Substitutions in a minibinder against Tll1015

The target was Tll1015, a protein from the cyanobacterium Thermosynechococcus. Its site consisted mostly of loops, with aromatic side chains flanked by acidic ones.

Target sequence: MADLPSISLITATYNAAQHLPGLIESVRQQSDRAFEWIVIDGASEDGTLDLIRGAQDVITDYVSEPDFGIFHALNKGIQRATGDYYLVVGADDRLDPLAIANYKQAAASSQADLISAYIYSEKKAIIKPTGGAIWHHGVQAFITTQSVGTLIKRNLHEHYGYYSHYYPTAADALFILKVQQGGGKITTAEFIAGQYNTKGFSYRYKANLLCELFLIQKEFFPKSIQLLLLIYRLIKNYRYL

Starting 79-residue minibinder: MTFEEELKKLLLEKGDEISPTEFQVLALMLIEYYEKRIKILEKKKENKGAAEELEQLKKEYKNLTEKLYKIYKKYRKEQ

Structure prediction before any mutation:
């Protein structure tokens, strides 16, 4: 059998002691154990670092130091990663036991730049890409989530740059949209990669996300349409003030 | 005063007066500026003058990061 593409798992943690044990167990249960797992800890003050140190049977490398948000930490992890592809897994996510094996197979067969699989929400609904117009749905039209649900070819960052510091909430959407708009090959793999935690978010977080998505999408799609979408979405979400 | 020094002053003295998102963006820009300078000097560390400059810059970076992080922690969430 030809060698399958290698995969790096990347997890950014900050005060994640409550949820991290479940992620660690799901990684221990992987049928394919040939992966690199890099954990970037943001100088946690709870028991997170003790848990990381106790999981060196599956964690390949870790660092604990101050950071200024998830994308700052993810950039550190990507720069340390050596796999052909990487998968972001959040501390409160869980991987399906076959996730790594299935991702390797999908990467080998498609040679795609981005591979989107399905996920469960914590509400046990299956989440898939929405389809439809990218100018309307953004990156959700063709991927499920960046975390757990999308395998990313690592060397894309050499061409498209790392996650932007200008978009603390949506830098991943900017990167993925650049890949898609630049002609990257994107495929959907028909397997469930794991469980993604869809926590409720404050209105301030949602408004920041909507504004960042407008600023990102207006660089690729007609600004007037993107402004109308922003206004509509802010009004639609008004009652959560 | 340089732009870098003005940005440090803004963030350290008035960080509580700007939005959490603005603070995060500006702090990260400043931190990444230091990180780039450190990387450049690390490629030159066999040069004696660069080695001394590198140690001073790392000390400044560490001190700045600690001060900015103390402010940022006030609204940082789990991840």
């Amino acid at each position: 059998m030809a060698d399958l593409p290698s995969i790096s798992l990347i997890t950014a943690t900050y005060n994640a002691a409550q949820h991290l044990p479940g992620l660690i167990e799901s990684v221990r249960q992987q049928s394919d154990r040939a992966f690199e797992w890099i954990v970037i800890d943001g100088a946690s003050e709870d028991g997170t670092l003790d848990l990381i140190r106790g999981a060196q049977d599956v964690i390949t490398d870790y660092v604990s130091e101050p950071d200024f948000g998830i994308f700052h930490a993810l950039n550190k992890g990507i720069q340390r990663a050596t796999g052909d592809y990487y998968l972001v897994v959040g501390a409160d996510d869980r991987l399906d036991p076959l996730a790594i094996a299935n991702y390797k197979q999908a990467a080998a067969s498609s040679q795609a730049d981005l591979i989107s699989a399905y996920i469960y929400s914590e509400k046990k609904a299956i989440i898939k890409p929405t389809g439809g117009a990218i100018w309307h749905h953004g990156v959700q039209a063709f991927i499920t989530t960046q975390s757990v649900g999308t395998l990313i070819k690592r060397n894309l960052h050499e061409h498209y740059g790392y996650y932007s510091h200008y978009y603390p909430t949506a830098a991943d959407a900017l990167f993925i949209l650049k890949v898609q708009q630049g002609g990257g090959k994107i495929t959907t793999a028909e397997f469930i990669a794991g469980q993604y935690n869809t926590k409720g978010f404050s209105y301030r977080y949602k408004a920041n996300l909507l504004c960042e998505l407008f600023l990102i999408q207006k660089e690729f799609f007609p600004k007037s349409i993107q402004l109308l979408l922003l206004i509509y979405r802010l009004i639609k979400n008004y009652r959560y003030l | 005063m340089t732009f870098e020094e003005e940005l440090k002053k803004l963030l350290l003295e008035k960080g509580d007066e700007i939005s959490p998102t603005e603070f995060q963006v500006l702090a990260l820009m400043l931190i990444e500026y230091y990180e780039k300078r450190i990387k450049i000097l690390e490629k030159k560390k066999e040069n004696k003058g660069a080695a001394e400059e590198l140690e001073q810059l790392k000390k400044e970076y560490k001190n700045l990061t600690e001060k900015l992080y103390k402010i940022y922690k006030k609204y940082r969430k789990e991840q």

All structures and binding effects described here were predicted by computation, not measured.

The starting binder surrounded target F68 with side chains from helices 2 and 3. Helix 2 also met target H165 and Y166, while helix 3 formed salt bridges with target E45 and D67. Each round altered the template, meaning the best design so far, and substitutions were carried forward only when the variant beat it.

Round 1 introduced L28E and Y69I. Predicted affinity worsened greatly, and no reliable pose emerged. Binder L28 had packed against target F68, H72 and H165, and binder Y69 had hydrogen-bonded to the backbone of target G42. Burying a charge or losing that bond could each have been costly.

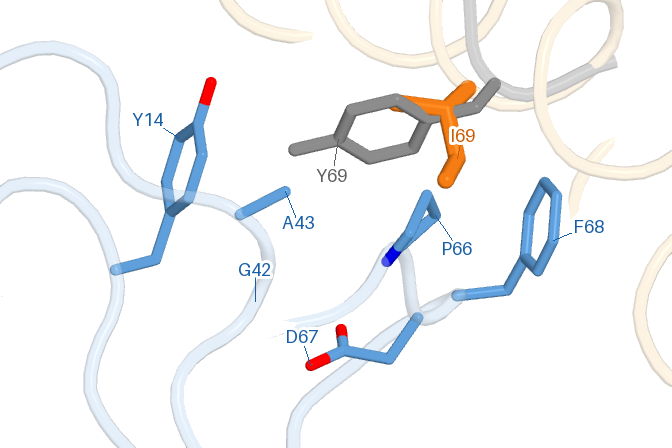
Y69I laid onto the template's pose near target G42, P66 and F68, with the old side chain gray, the new one orange and target residues blue. Each close-up shows one of several predicted models, with close polar atoms joined by dashes; the text counts only contacts that most of the models share.

In round 2, the modelled grip of the E78K, Q79K variant loosened. The binder's last residue, Q79, had rested on target T13, Y14 and I70, sharing a backbone hydrogen bond with Y14. As lysine it only grazed target D92. Binder K78 found no lasting partner, and binder I31 lost contact with target F68.

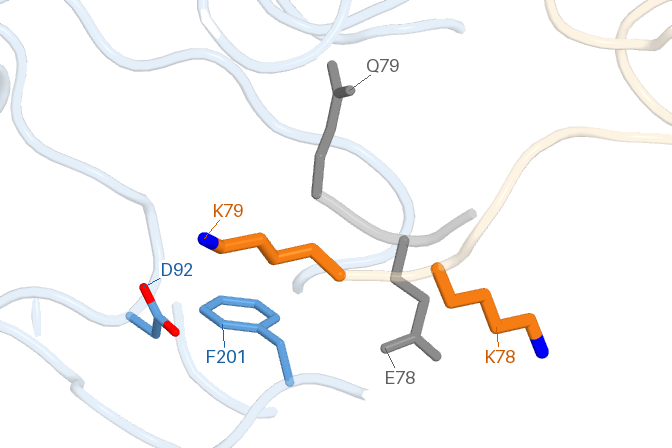
Q79K and E78K with target D92 and F201, the old binder laid onto the new pose.

For V25I and Y33R in round 3, the affinity prediction was an improvement, and this variant became the template. On helix 2, I25 lay against target Y166 and P168 as valine had, while R33 made no steady contact. The extra carbon may have filled the space better, but neither substitution was tested alone.

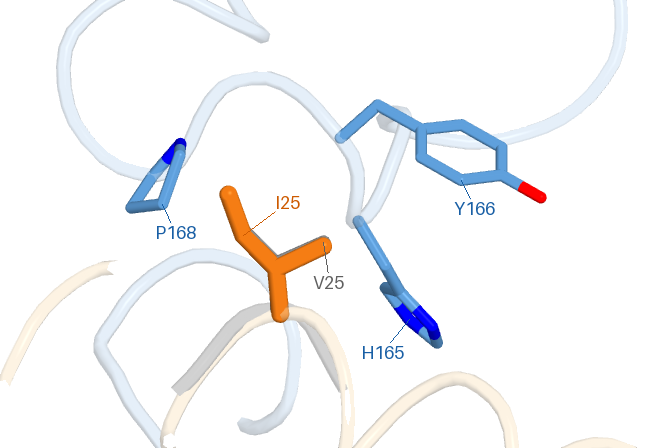
V25I beside target H165, Y166 and P168.

Round 4 brought L68I and R76Y, both on helix 3. Predicted affinity worsened. Binder I68 still met target F68, but Y76 gave up arginine's packing on target Y14 and its salt bridge and hydrogen bond with target D67. Binder K77 picked up both partners, apparently without making up the loss.

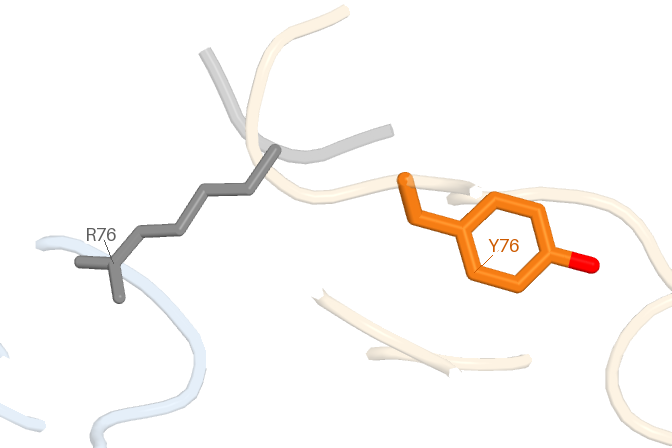
R76Y, with the old binder laid onto the new pose.

With A27F and K77V in round 5, the computed grip loosened sharply, leaving the pose uncertain. Binder A27 had sat against target F68, where a phenyl ring may not have fitted. Binder K77 had only brushed target Y14.

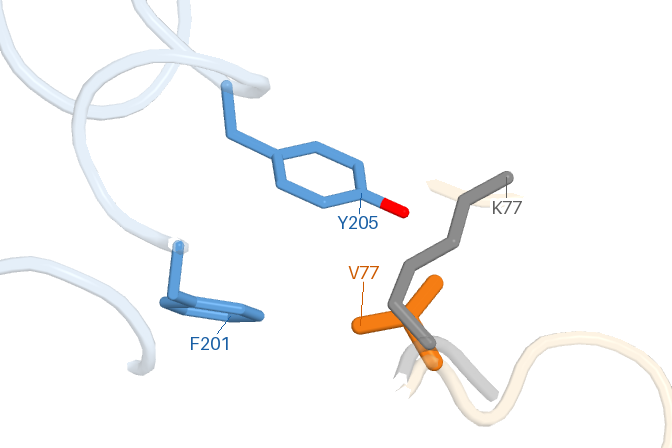
K77V with target F201 and Y205.

For L68A and Y69H in round 6, predicted affinity declined from the template's. Binder A68 still reached target F68. Binder H69 kept target P66 and F68 but lost A43 and the G42 hydrogen bond, plausibly because histidine is shorter than tyrosine.

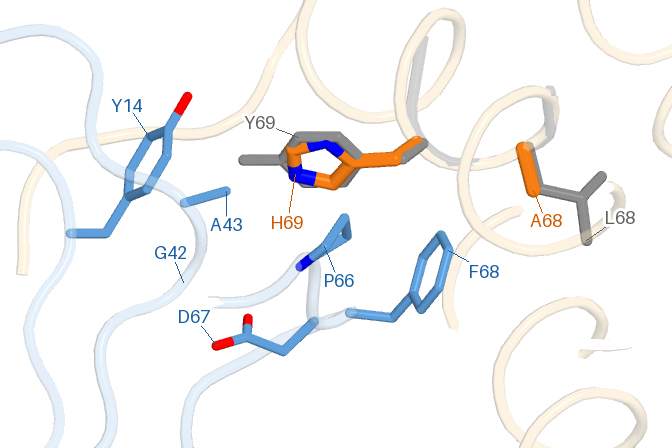
Y69H and L68A near target G42, A43, P66 and F68.

Round 7 combined Q24P, K73H and E78R. Expected affinity worsened greatly, with no dependable pose. In the template, Q24 had hydrogen-bonded to the backbone of target F68, K73 had paired with target E45, and E78 had touched target N15. Proline cannot donate that hydrogen bond, and histidine is usually uncharged, so polar anchors on both helices were probably lost.

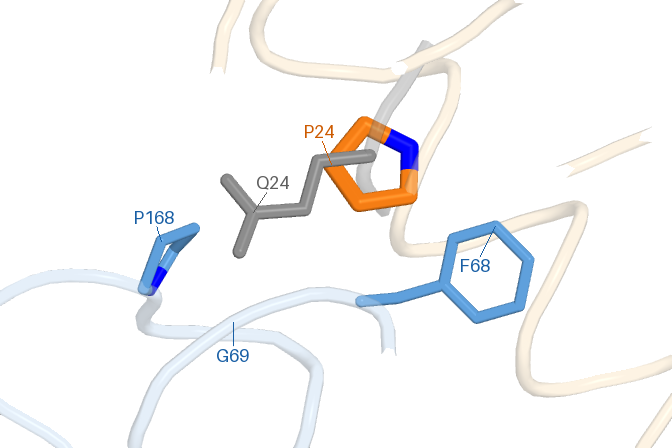
Q24P beside target F68, G69 and P168.

In round 8, the modelled grip of the Q24F, Y69L, R76K variant loosened drastically, and it could not be placed with confidence. The original residues had hydrogen-bonded to the target backbone at F68, G42 and D67, respectively. Lysine kept the charge, but phenylalanine and leucine side chains offer no such bonds, which may explain the drop.

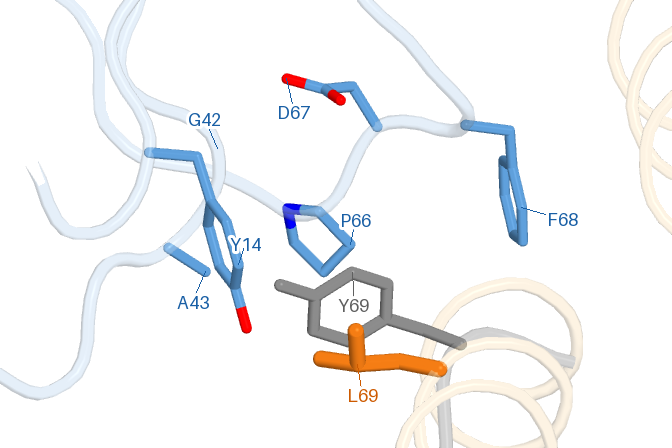
Y69L laid onto the template's pose near target G42, A43 and P66.

For L28Y and Y72I in round 9, the prediction was a steep decline in affinity and an unresolved pose. Binder L28 and Y72 had both bordered target F68. A bulkier residue at 28 may have crowded the interface, while isoleucine at 72 removed an aromatic partner.

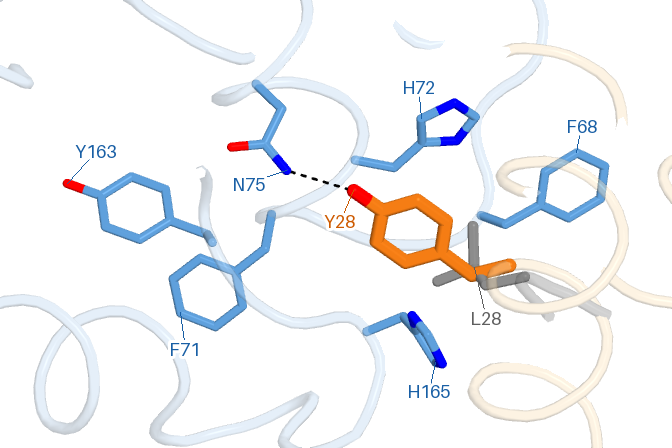
L28Y among target F68, H72, N75 and H165.

Round 10 introduced M29E, E32H and R76W. Computed affinity worsened. Binder E29 gained hydrogen bonds to target H165 and Y166, and H32 stayed against H165, but binder W76 lost target Y14 and D67. As in round 4, an aromatic ring did not reproduce arginine's contacts.

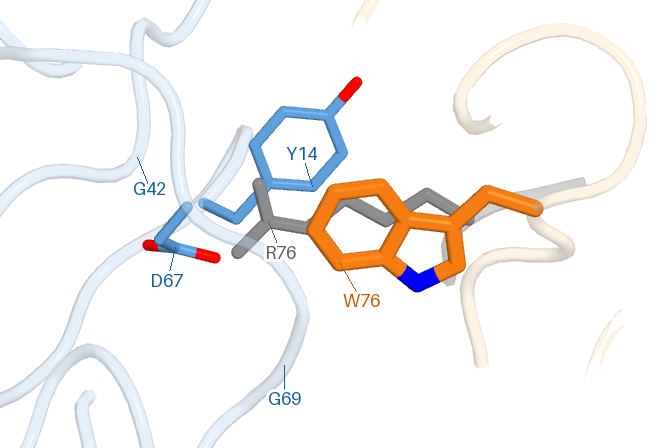
R76W with target Y14 and D67.

With Y69L and Q79K in round 11, the predicted grip loosened severely, and no convincing pose remained. Leucine lacked the hydroxyl with which binder Y69 had reached target G42, and Q79K had already accompanied the loss of the tail's contacts in round 2. Either could have contributed.

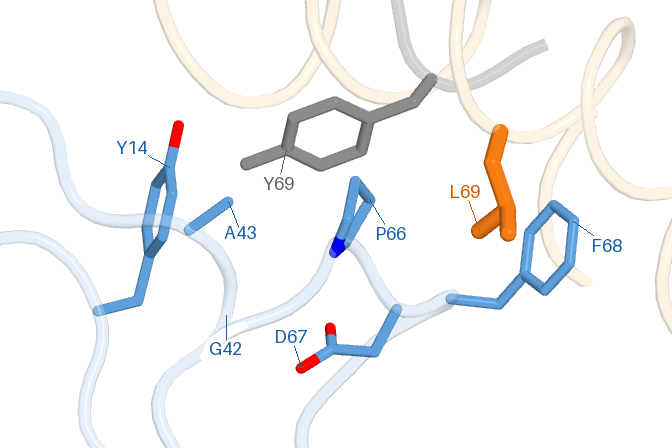
Y69L near target Y14, G42 and P66.

For L28A and I31A in round 12, predicted affinity improved on the template's, and both were carried forward. On helix 2, A28 let go of target F68 but kept H72 and H165, while A31 still touched F68. Binder I25 now reached target H165 too. Smaller side chains may have let the helix settle closer, consistent with the poor showing of variants bearing glutamate or tyrosine at 28.

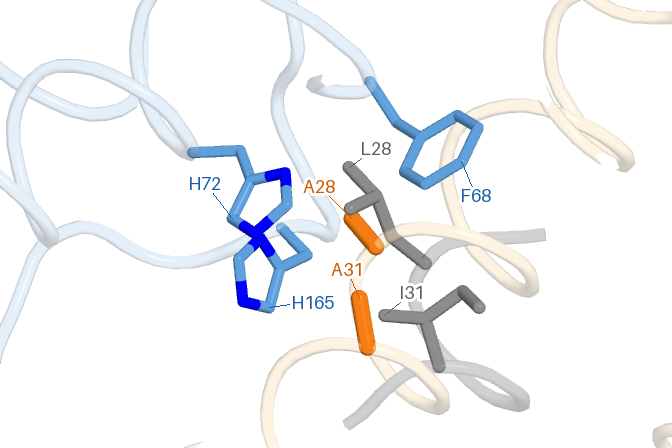
L28A and I31A facing target F68, H72 and H165.

Round 13 brought M29I, K39L and E78K. Predicted affinity improved, making this the template. Binder I29 kept methionine's contacts with target H165 and Y166, and L39 packed against target Q79, which lysine had only skimmed. Binder K78 had no steady partner. Better nonpolar packing along helix 2 may have outweighed a new, potentially repulsive approach of binder E35 to target E65.

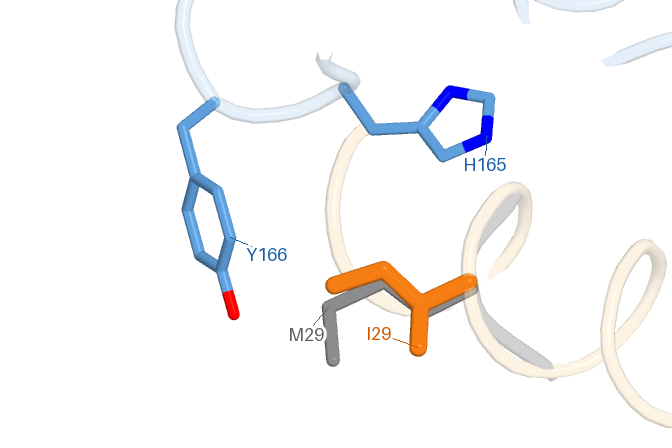
M29I against target H165 and Y166.

In round 14, the modelled grip of the E32P, K73R variant loosened greatly, without a trustworthy pose. Binder E32 had by then been packing on target H72 and H165 and hydrogen-bonding to N75 and H165. Proline probably removed those bonds and distorted helix 2. Arginine at 73 at least preserved the charge facing target E45.

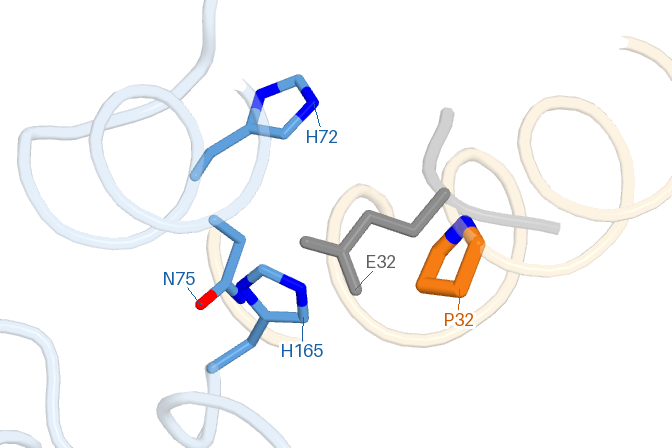
E32P laid onto the template's pose near target H72, N75 and H165.

For Y72E and K73G in round 15, computed affinity fell far below the template's. Binder E72 made only glancing contact with target D67 and F68, and G73 lost the salt bridge to target E45. Binder Q24 and Y69 also lost their hydrogen bonds to the target backbone, suggesting that the disturbance had spread.

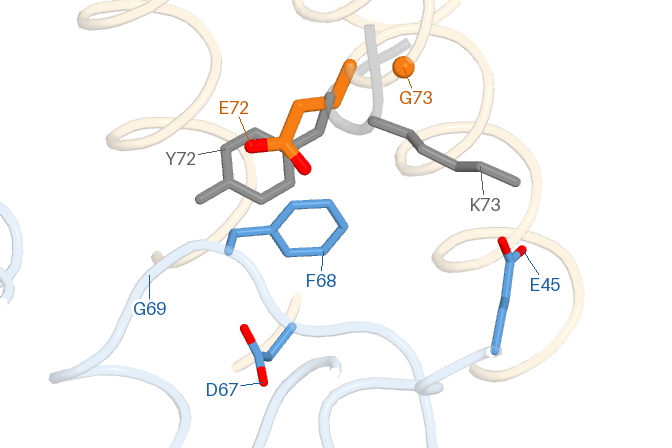
Y72E and K73G near target E45, D67 and F68.

Round 16 combined E32N, L39K and Y61D. Expected affinity worsened greatly. The shorter N32 kept only its packing on target H165, K39 traded packing for a hydrogen bond with target Q79, and D61 lost faint contacts with target E65 and K76. Binder I25 and A28 parted from target H165 and H72, respectively, so helix 2 may have sat less snugly.

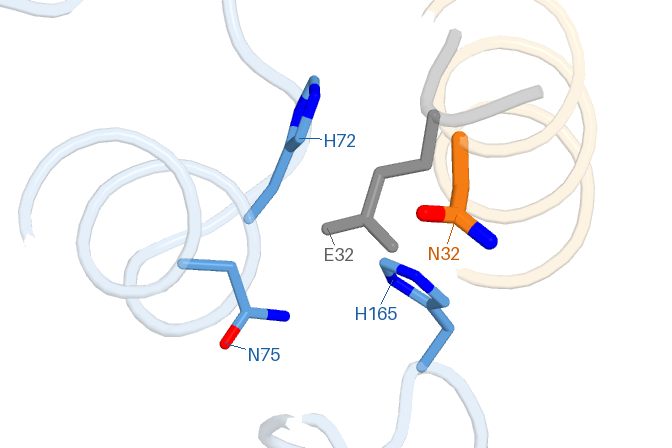
E32N beside target H72, N75 and H165.

With E32K and Y72F in round 17, the predicted grip loosened sharply, and the pose became uncertain. Lysine reversed the charge at binder position 32 and could not accept hydrogen bonds from target N75 or H165. Phenylalanine at 72 retained a ring for target F68 and seemed the milder change, though its effect was not isolated.

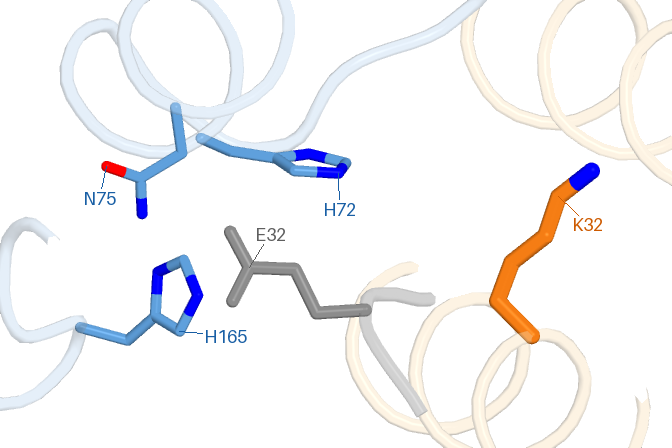
E32K laid onto the template's pose beside target H72, N75 and H165.

The best design was the template from round 13, carrying V25I, L28A, M29I, I31A, Y33R, K39L and E78K. It was predicted to bind far better than the start, with a confidently modelled interface.

Final sequence: MTFEEELKKLLLEKGDEISPTEFQILAAILAERYEKRILILEKKKENKGAAEELEQLKKEYKNLTEKLYKIYKKYRKKQ

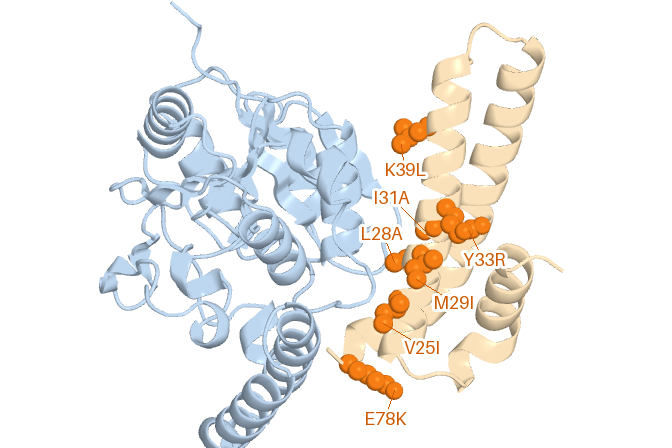
The final complex, with the target pale blue, the binder pale orange and side chains that differ from the start as orange spheres.

Overall, the predictions favored a binder that enclosed target F68 with Q24, A27, A31, T65, L68 and an aromatic Y72. On helix 2, they favored small residues at 27, 28 and 31, branched nonpolar ones at 25 and 29 against target H165 and Y166, and leucine at 39 against target Q79. Polar anchors surrounded this core: binder Q24 and Y69 bonded to the target backbone, E32 to target N75 and H165, and the positive K73 and R76 to target E45 and D67.

Because substitutions always came in groups, these individual preferences remained inferences. The predictions argued against bulk at binder 27 or 28, charge at 28, proline in helix 2, aromatics at 76, and replacing Q24, E32, Y69, Y72 or K73.